Biochemist: The target is a DUF2489 domain-containing protein from Pseudomonadota: MISDWTALTALVVSFIAYLEAKKMNKTGEAVQALCSVIDASEKTQTYLQRRAEGAGRDRETEYELAQEWSRAAFIISRINKDLSVRLDQKSQFWRNPETWDAGKGKKVDISLESVKQDAKRLMDSYA

The starting nanobody, numbered sequentially along its chain, is: QVQLQESGGGLVQAGGSLRLSCAASGNIVSTYTMGWYRQAPGKEREFVAAITFLGNTAYADSVKGRFTISRDNAKNTVYLQMNSLKPEDTAVYYCASISLGYWGQGTQVTVSS

Structural biologist: All the structures and binding effects here are computed, and only experiments could confirm them.

Biochemist: Is the nanobody a worse binder after the first step, T33→L + L54→R?

Structural biologist: No, it is predicted to bind about the same, so the starting design remains the incumbent. Binder position 33, in CDR1, trades a side-chain hydrogen bond to target D39 for packing against C35 and I38. In CDR2, the longer R54 adds hydrogen bonds to target T46 and Q49. Gain and loss may cancel.

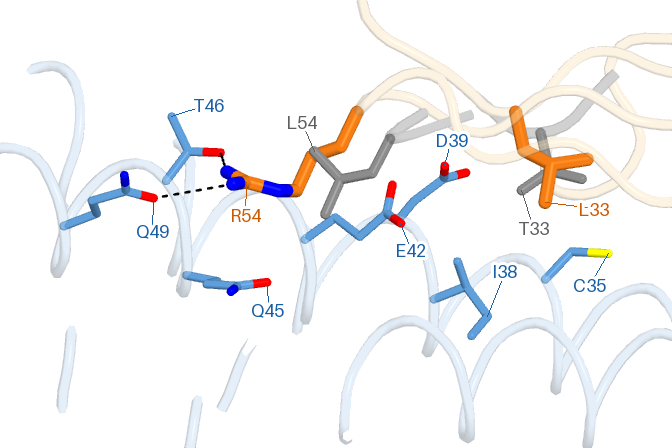
T33→L + L54→R, with old side chains gray, new ones orange and target residues, including D39, T46 and Q49, blue. Dashes in these pictures mark polar contacts in a single prediction; a bond that most other predictions lack is treated as absent in the text.

Biochemist: Should L54→S + S99→N + L100→G go into affinity maturation?

Structural biologist: No; predicted binding is severely undermined. In the incumbent, L54 rests on target E42, while CDR3's S99 hydrogen-bonds to target D39 and its L100 leans on target R71. Shrinking both leucines may remove useful packing, but the variant has no reliable placement to inspect.

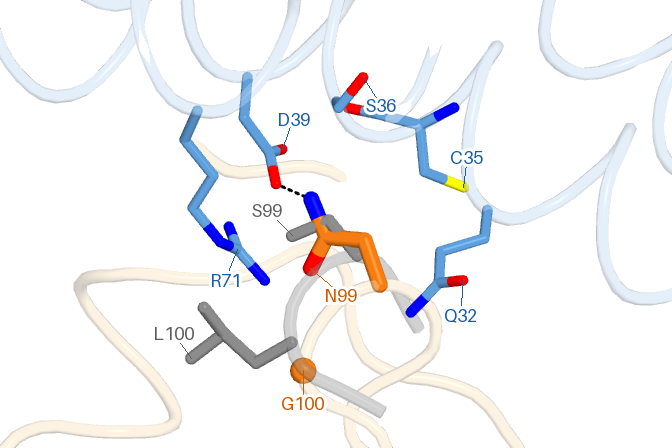
S99→N + L100→G near target Q32, D39 and R71.

Biochemist: Would T52→V + N56→L compromise the hold on the target?

Structural biologist: Yes, the modelled hold weakens. Both original CDR2 side chains hydrogen-bond to target E42. Their nonpolar replacements still pack around target T9 but offer that carboxylate no donor, which may explain the cost.

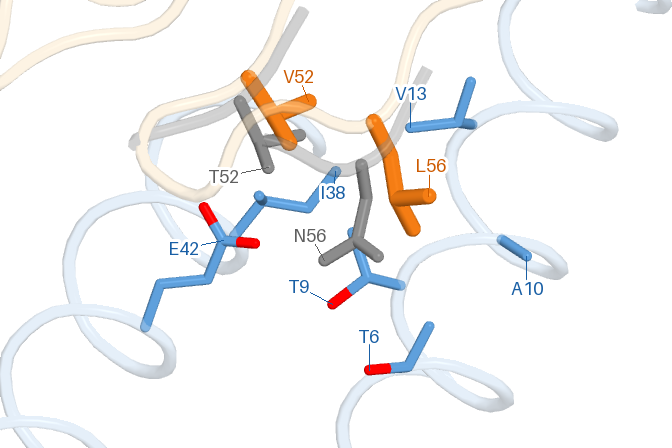
T52→V + N56→L near target T9, I38 and E42.

Biochemist: Any binding penalty from T52→Y + A58→R?

Structural biologist: Yes, a predicted penalty. Binder Y52 lies against target V13 and I38, and R58 touches V13 as alanine does. However, both binder 52 and N56 lose their hydrogen bonds to target E42, and framework F47 leaves target A17. The added bulk probably shifts CDR2.

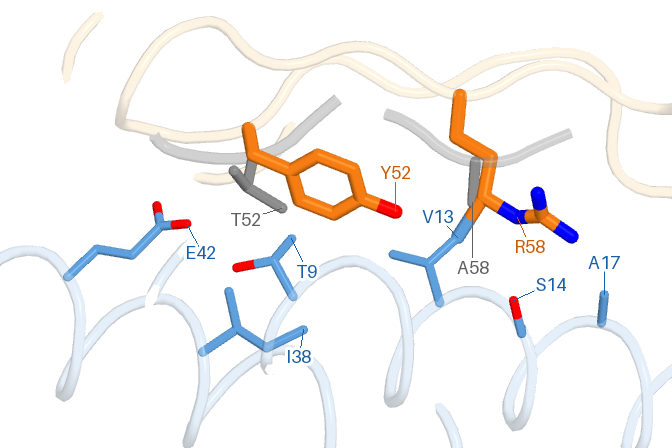
T52→Y + A58→R near target V13, I38 and E42.

Biochemist: Is binding worse after T31→Q + I98→N?

Structural biologist: No, it is computed to be about the same, and the incumbent stays. Binder 31 bonds to target K43 through its backbone, which glutamine preserves. In CDR3, N98 still meets target V31 and C35 and adds a backbone hydrogen bond to Q32, while framework Y37 loses its bond to target E20.

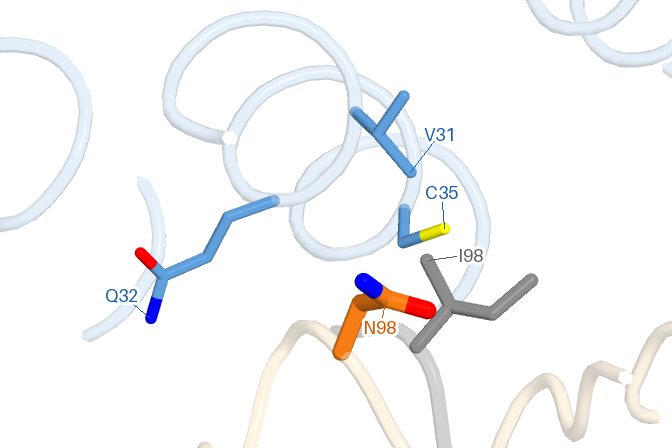
I98→N near target V31, Q32 and C35.

Biochemist: Does I98→L belong in the maturation round?

Structural biologist: Yes; it boosts predicted binding and gives a new incumbent. Leucine covers the same nonpolar target residues, V31 and C35, but branches farther from the backbone, which may seat the binder better. Elsewhere, binder T52 gains contact with target V13, binder L54 reaches target Q45, and binder N56 trades packing on target T9 for a hydrogen bond to the T6 backbone.

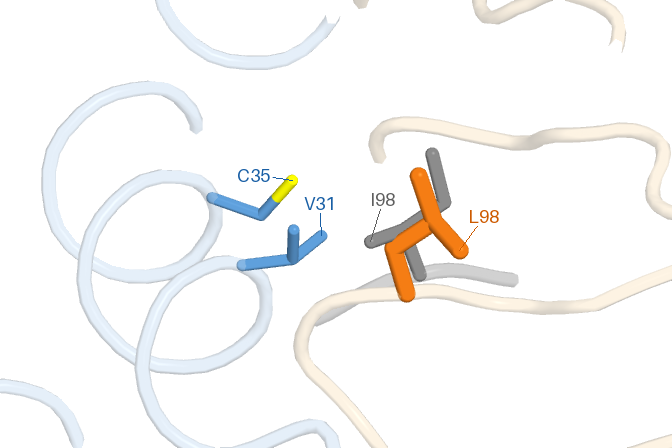
I98→L beside target V31 and C35.

Biochemist: Would Y32→L + T33→K loosen the hold?

Structural biologist: Yes, it is expected to loosen greatly, and no trustworthy complex emerges. In the incumbent's CDR1, Y32 hydrogen-bonds to target E68, and T33 to target D39. Both hydroxyls disappear, and a positive charge near those acids is apparently no substitute.

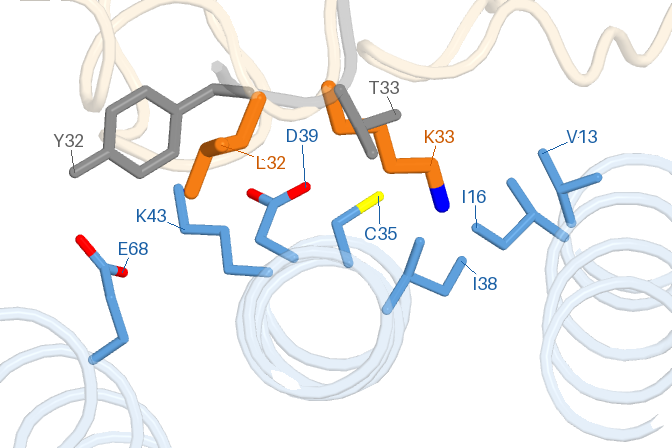
Y32→L + T33→K laid onto the incumbent's pose, near target D39, K43 and E68.

Biochemist: Is there a penalty for T33→R + F53→N + N56→F?

Structural biologist: Yes, a large computed one, with no dependable binding geometry. The swaps remove the small polar groups linking binder T33 to target D39 and binder N56 to target T6, T9 and E42, along with the binder's F53 ring against E42. Crowding is plausible, but no single swap can be blamed.

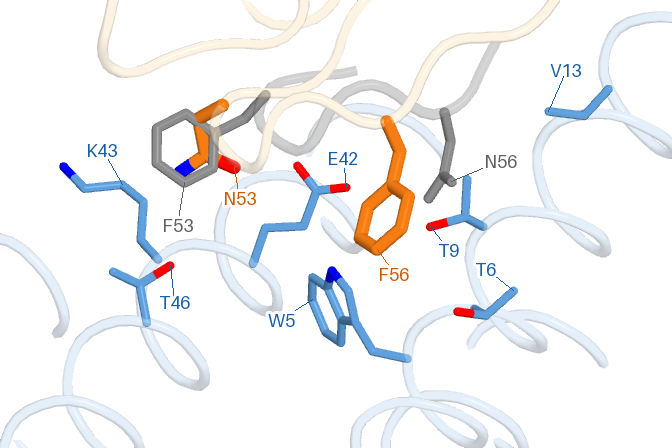
F53→N + N56→F near target T6, T9 and E42.

Biochemist: Does T33→F + S99→Y bind worse than the incumbent?

Structural biologist: Yes, far worse in the prediction. Binder T33 and S99 both sit against target C35 and hydrogen-bond to D39. Aromatic rings probably cannot fit where those short side chains do, though the variant's position is too uncertain to tell.

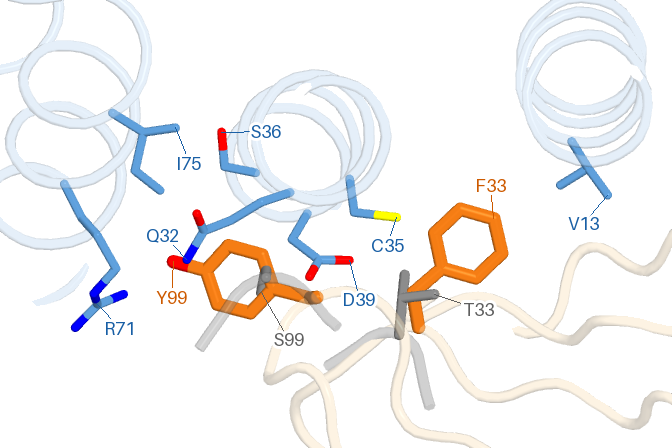
T33→F + S99→Y near target C35, S36 and D39.

Biochemist: Should F53→Y go into maturation?

Structural biologist: It is optional; predicted binding seems unaffected, so the incumbent keeps F53. Either ring lies against target E42, and the backbone hydrogen bond there survives. Tyrosine picks up contact with target K43 as binder Y32 gives it up.

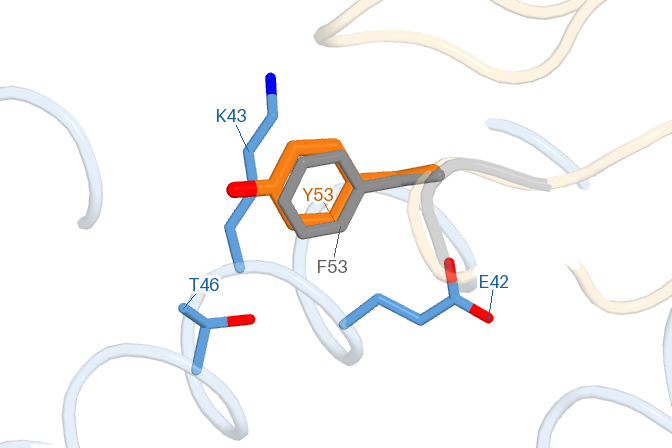
F53→Y near target E42, K43 and T46.

Biochemist: Would T33→R + L98→I + S99→R compromise the grip?

Structural biologist: Yes, the modelled grip suffers badly. Binder R99 forms salt bridges with target D39 and E68, but also approaches the target's positive K43 and R71. On the binder, position 33 loses its bonds to D39, Y32 loses its bond to E68, and I98 only grazes the target. The salt bridges apparently cannot repay those costs.

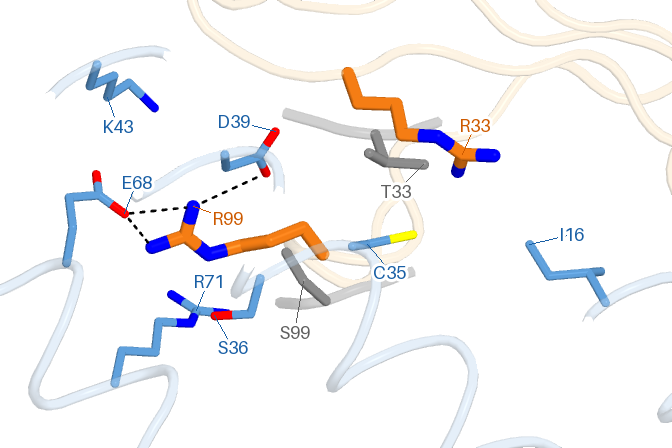
T33→R + S99→R near target D39, K43, E68 and R71.

Biochemist: Any penalty from L98→W?

Structural biologist: Yes, a heavy one is predicted. Tryptophan still touches target V31 and C35, and binder Y32 merely loses contact with target K43. The ring may be too large, but the contacts do not explain such a drop.

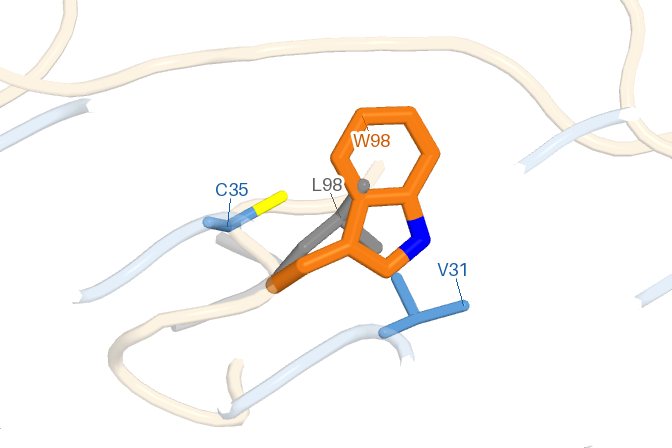
L98→W beside target V31 and C35.

Biochemist: Is the nanobody a worse binder after A58→T?

Structural biologist: Yes, it is expected to bind worse. Threonine keeps target V13 and adds A17, but nearby binder N56 loses its hydrogen bonds to target T6 and T9, and binder L54 leaves target Q45. Even modest bulk here may push CDR2 out of place.

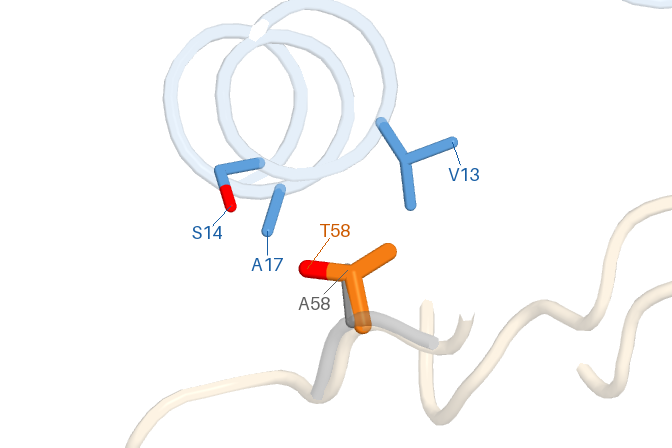
A58→T near target V13, S14 and A17.

Biochemist: Should L54→A + S99→P be taken into maturation?

Structural biologist: No; the pair undermines computed binding. Binder A54 falls short of target Q45, and P99 loses serine's hydrogen bonds to target D39 and R71 while staying against C35 and S36. Binder Y32 also loses its packing. Any of these could contribute.

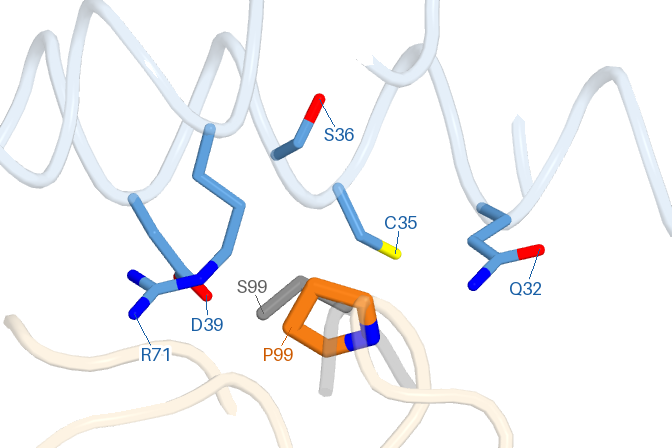
S99→P near target C35, D39 and R71.

Biochemist: Would L54→R + N56→I weaken the hold?

Structural biologist: Unlikely; the predicted hold tightens, and both swaps join the incumbent. Binder R54 keeps leucine's contacts with target E42 and Q45 and adds hydrogen bonds to T46 and Q49. Binder I56 gives up asparagine's hydrogen bonds and nestles against target T9 and A10, whose methyl groups suit a nonpolar partner. Since L54→R only ties when paired with T33→L, neither swap earns sole credit.

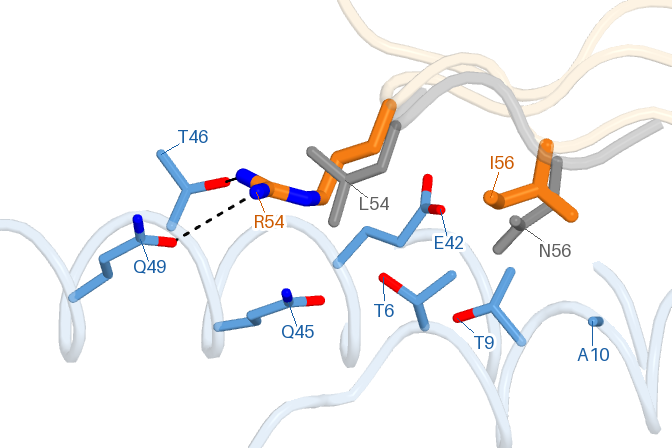
L54→R + N56→I near target T9, A10, T46 and Q49.

Biochemist: Any binding cost to R54→F + A58→K?

Structural biologist: Yes, a modelled penalty. Binder F54 retains packing with target E42 and Q45 but cannot hydrogen-bond to T46 or Q49. Binder K58 spreads across target V13, S14 and A17, while binder S99 loses its bond to target R71. Lost bonds, crowding or both may be responsible.

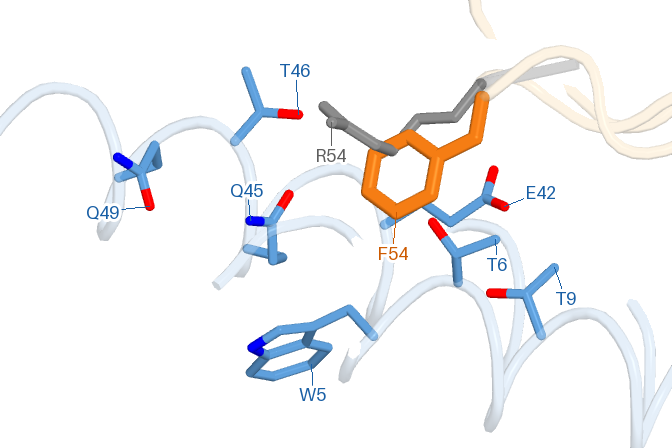
R54→F near target E42, Q45, T46 and Q49.

Biochemist: Is binding worse after Y32→G + F53→K + G101→Q?

Structural biologist: No, it is predicted to be better, and all three enter the incumbent. In CDR3, G101 hardly reaches target Q32, whereas Q101 lies along target G28, V31 and Q32 and hydrogen-bonds to N25. Framework R45 gains a backbone bond to target K23. These gains may outweigh the lost aromatic packing, binder Y32's bond to target E68, and backbone bonds to target D39 and Q32, though the step isolates no swap.

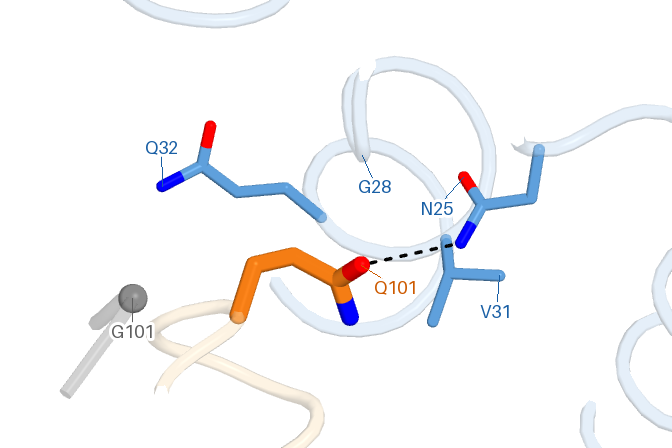
G101→Q near target N25, G28, V31 and Q32.

Biochemist: Should L98→V go into the maturation round?

Structural biologist: No; it sharply undermines predicted binding, leaving no credible docked arrangement. The incumbent's L98 rests on target V31, and the shorter, beta-branched valine may fit that surface poorly.

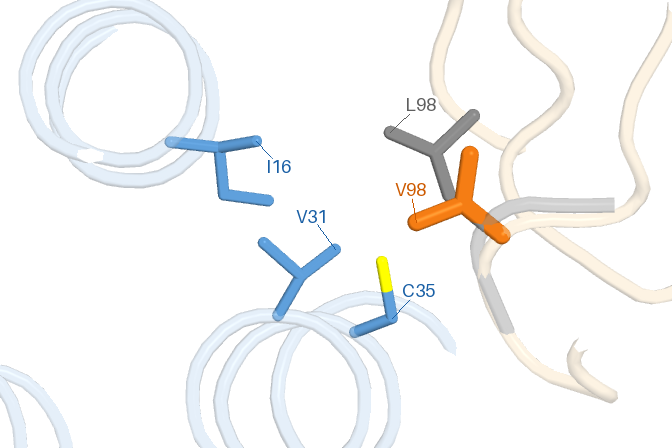
L98→V laid onto the incumbent's pose, near target I16, V31 and C35.

Biochemist: Which design is best overall?

Structural biologist: The one carrying Y32→G + F53→K + L54→R + N56→I + I98→L + G101→Q, with a confidently modelled interface and far better predicted binding than the start: QVQLQESGGGLVQAGGSLRLSCAASGNIVSTGTMGWYRQAPGKEREFVAAITKRGITAYADSVKGRFTISRDNAKNTVYLQMNSLKPEDTAVYYCASLSLQYWGQGTQVTVSS

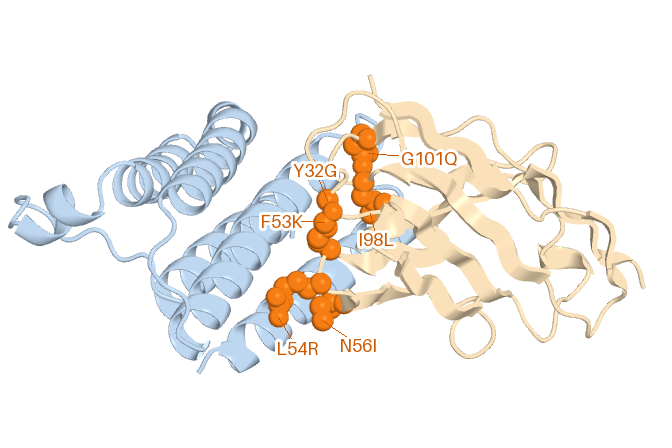
The final complex, with the target pale blue, the binder pale orange and side chains that differ from the start as orange spheres.

Biochemist: So what does this target want from a binder?

Structural biologist: The predictions favor small hydroxyl side chains facing its acids: binder T33 and S99 at target D39, and binder T52 at target E42, which the backbone of binder 53 and 54 also engages. Framework Y37 and F47 cover target E20.

They favor closely fitting nonpolar residues too: binder L98 on target V31, binder I56 on target T9 and A10, and little A58 on target V13. Long polar side chains extend the interface, binder R54 to target T46 and Q49 and binder Q101 to the target's N25 loop. Only L98's benefit is isolated among the retained swaps.

Binder 53 tolerates some variety. The predictions argue against enlarging 58 or placing valine or tryptophan at 98 and, from combined swaps only, against replacing T52 or putting aromatic or long basic side chains at 33 and 99.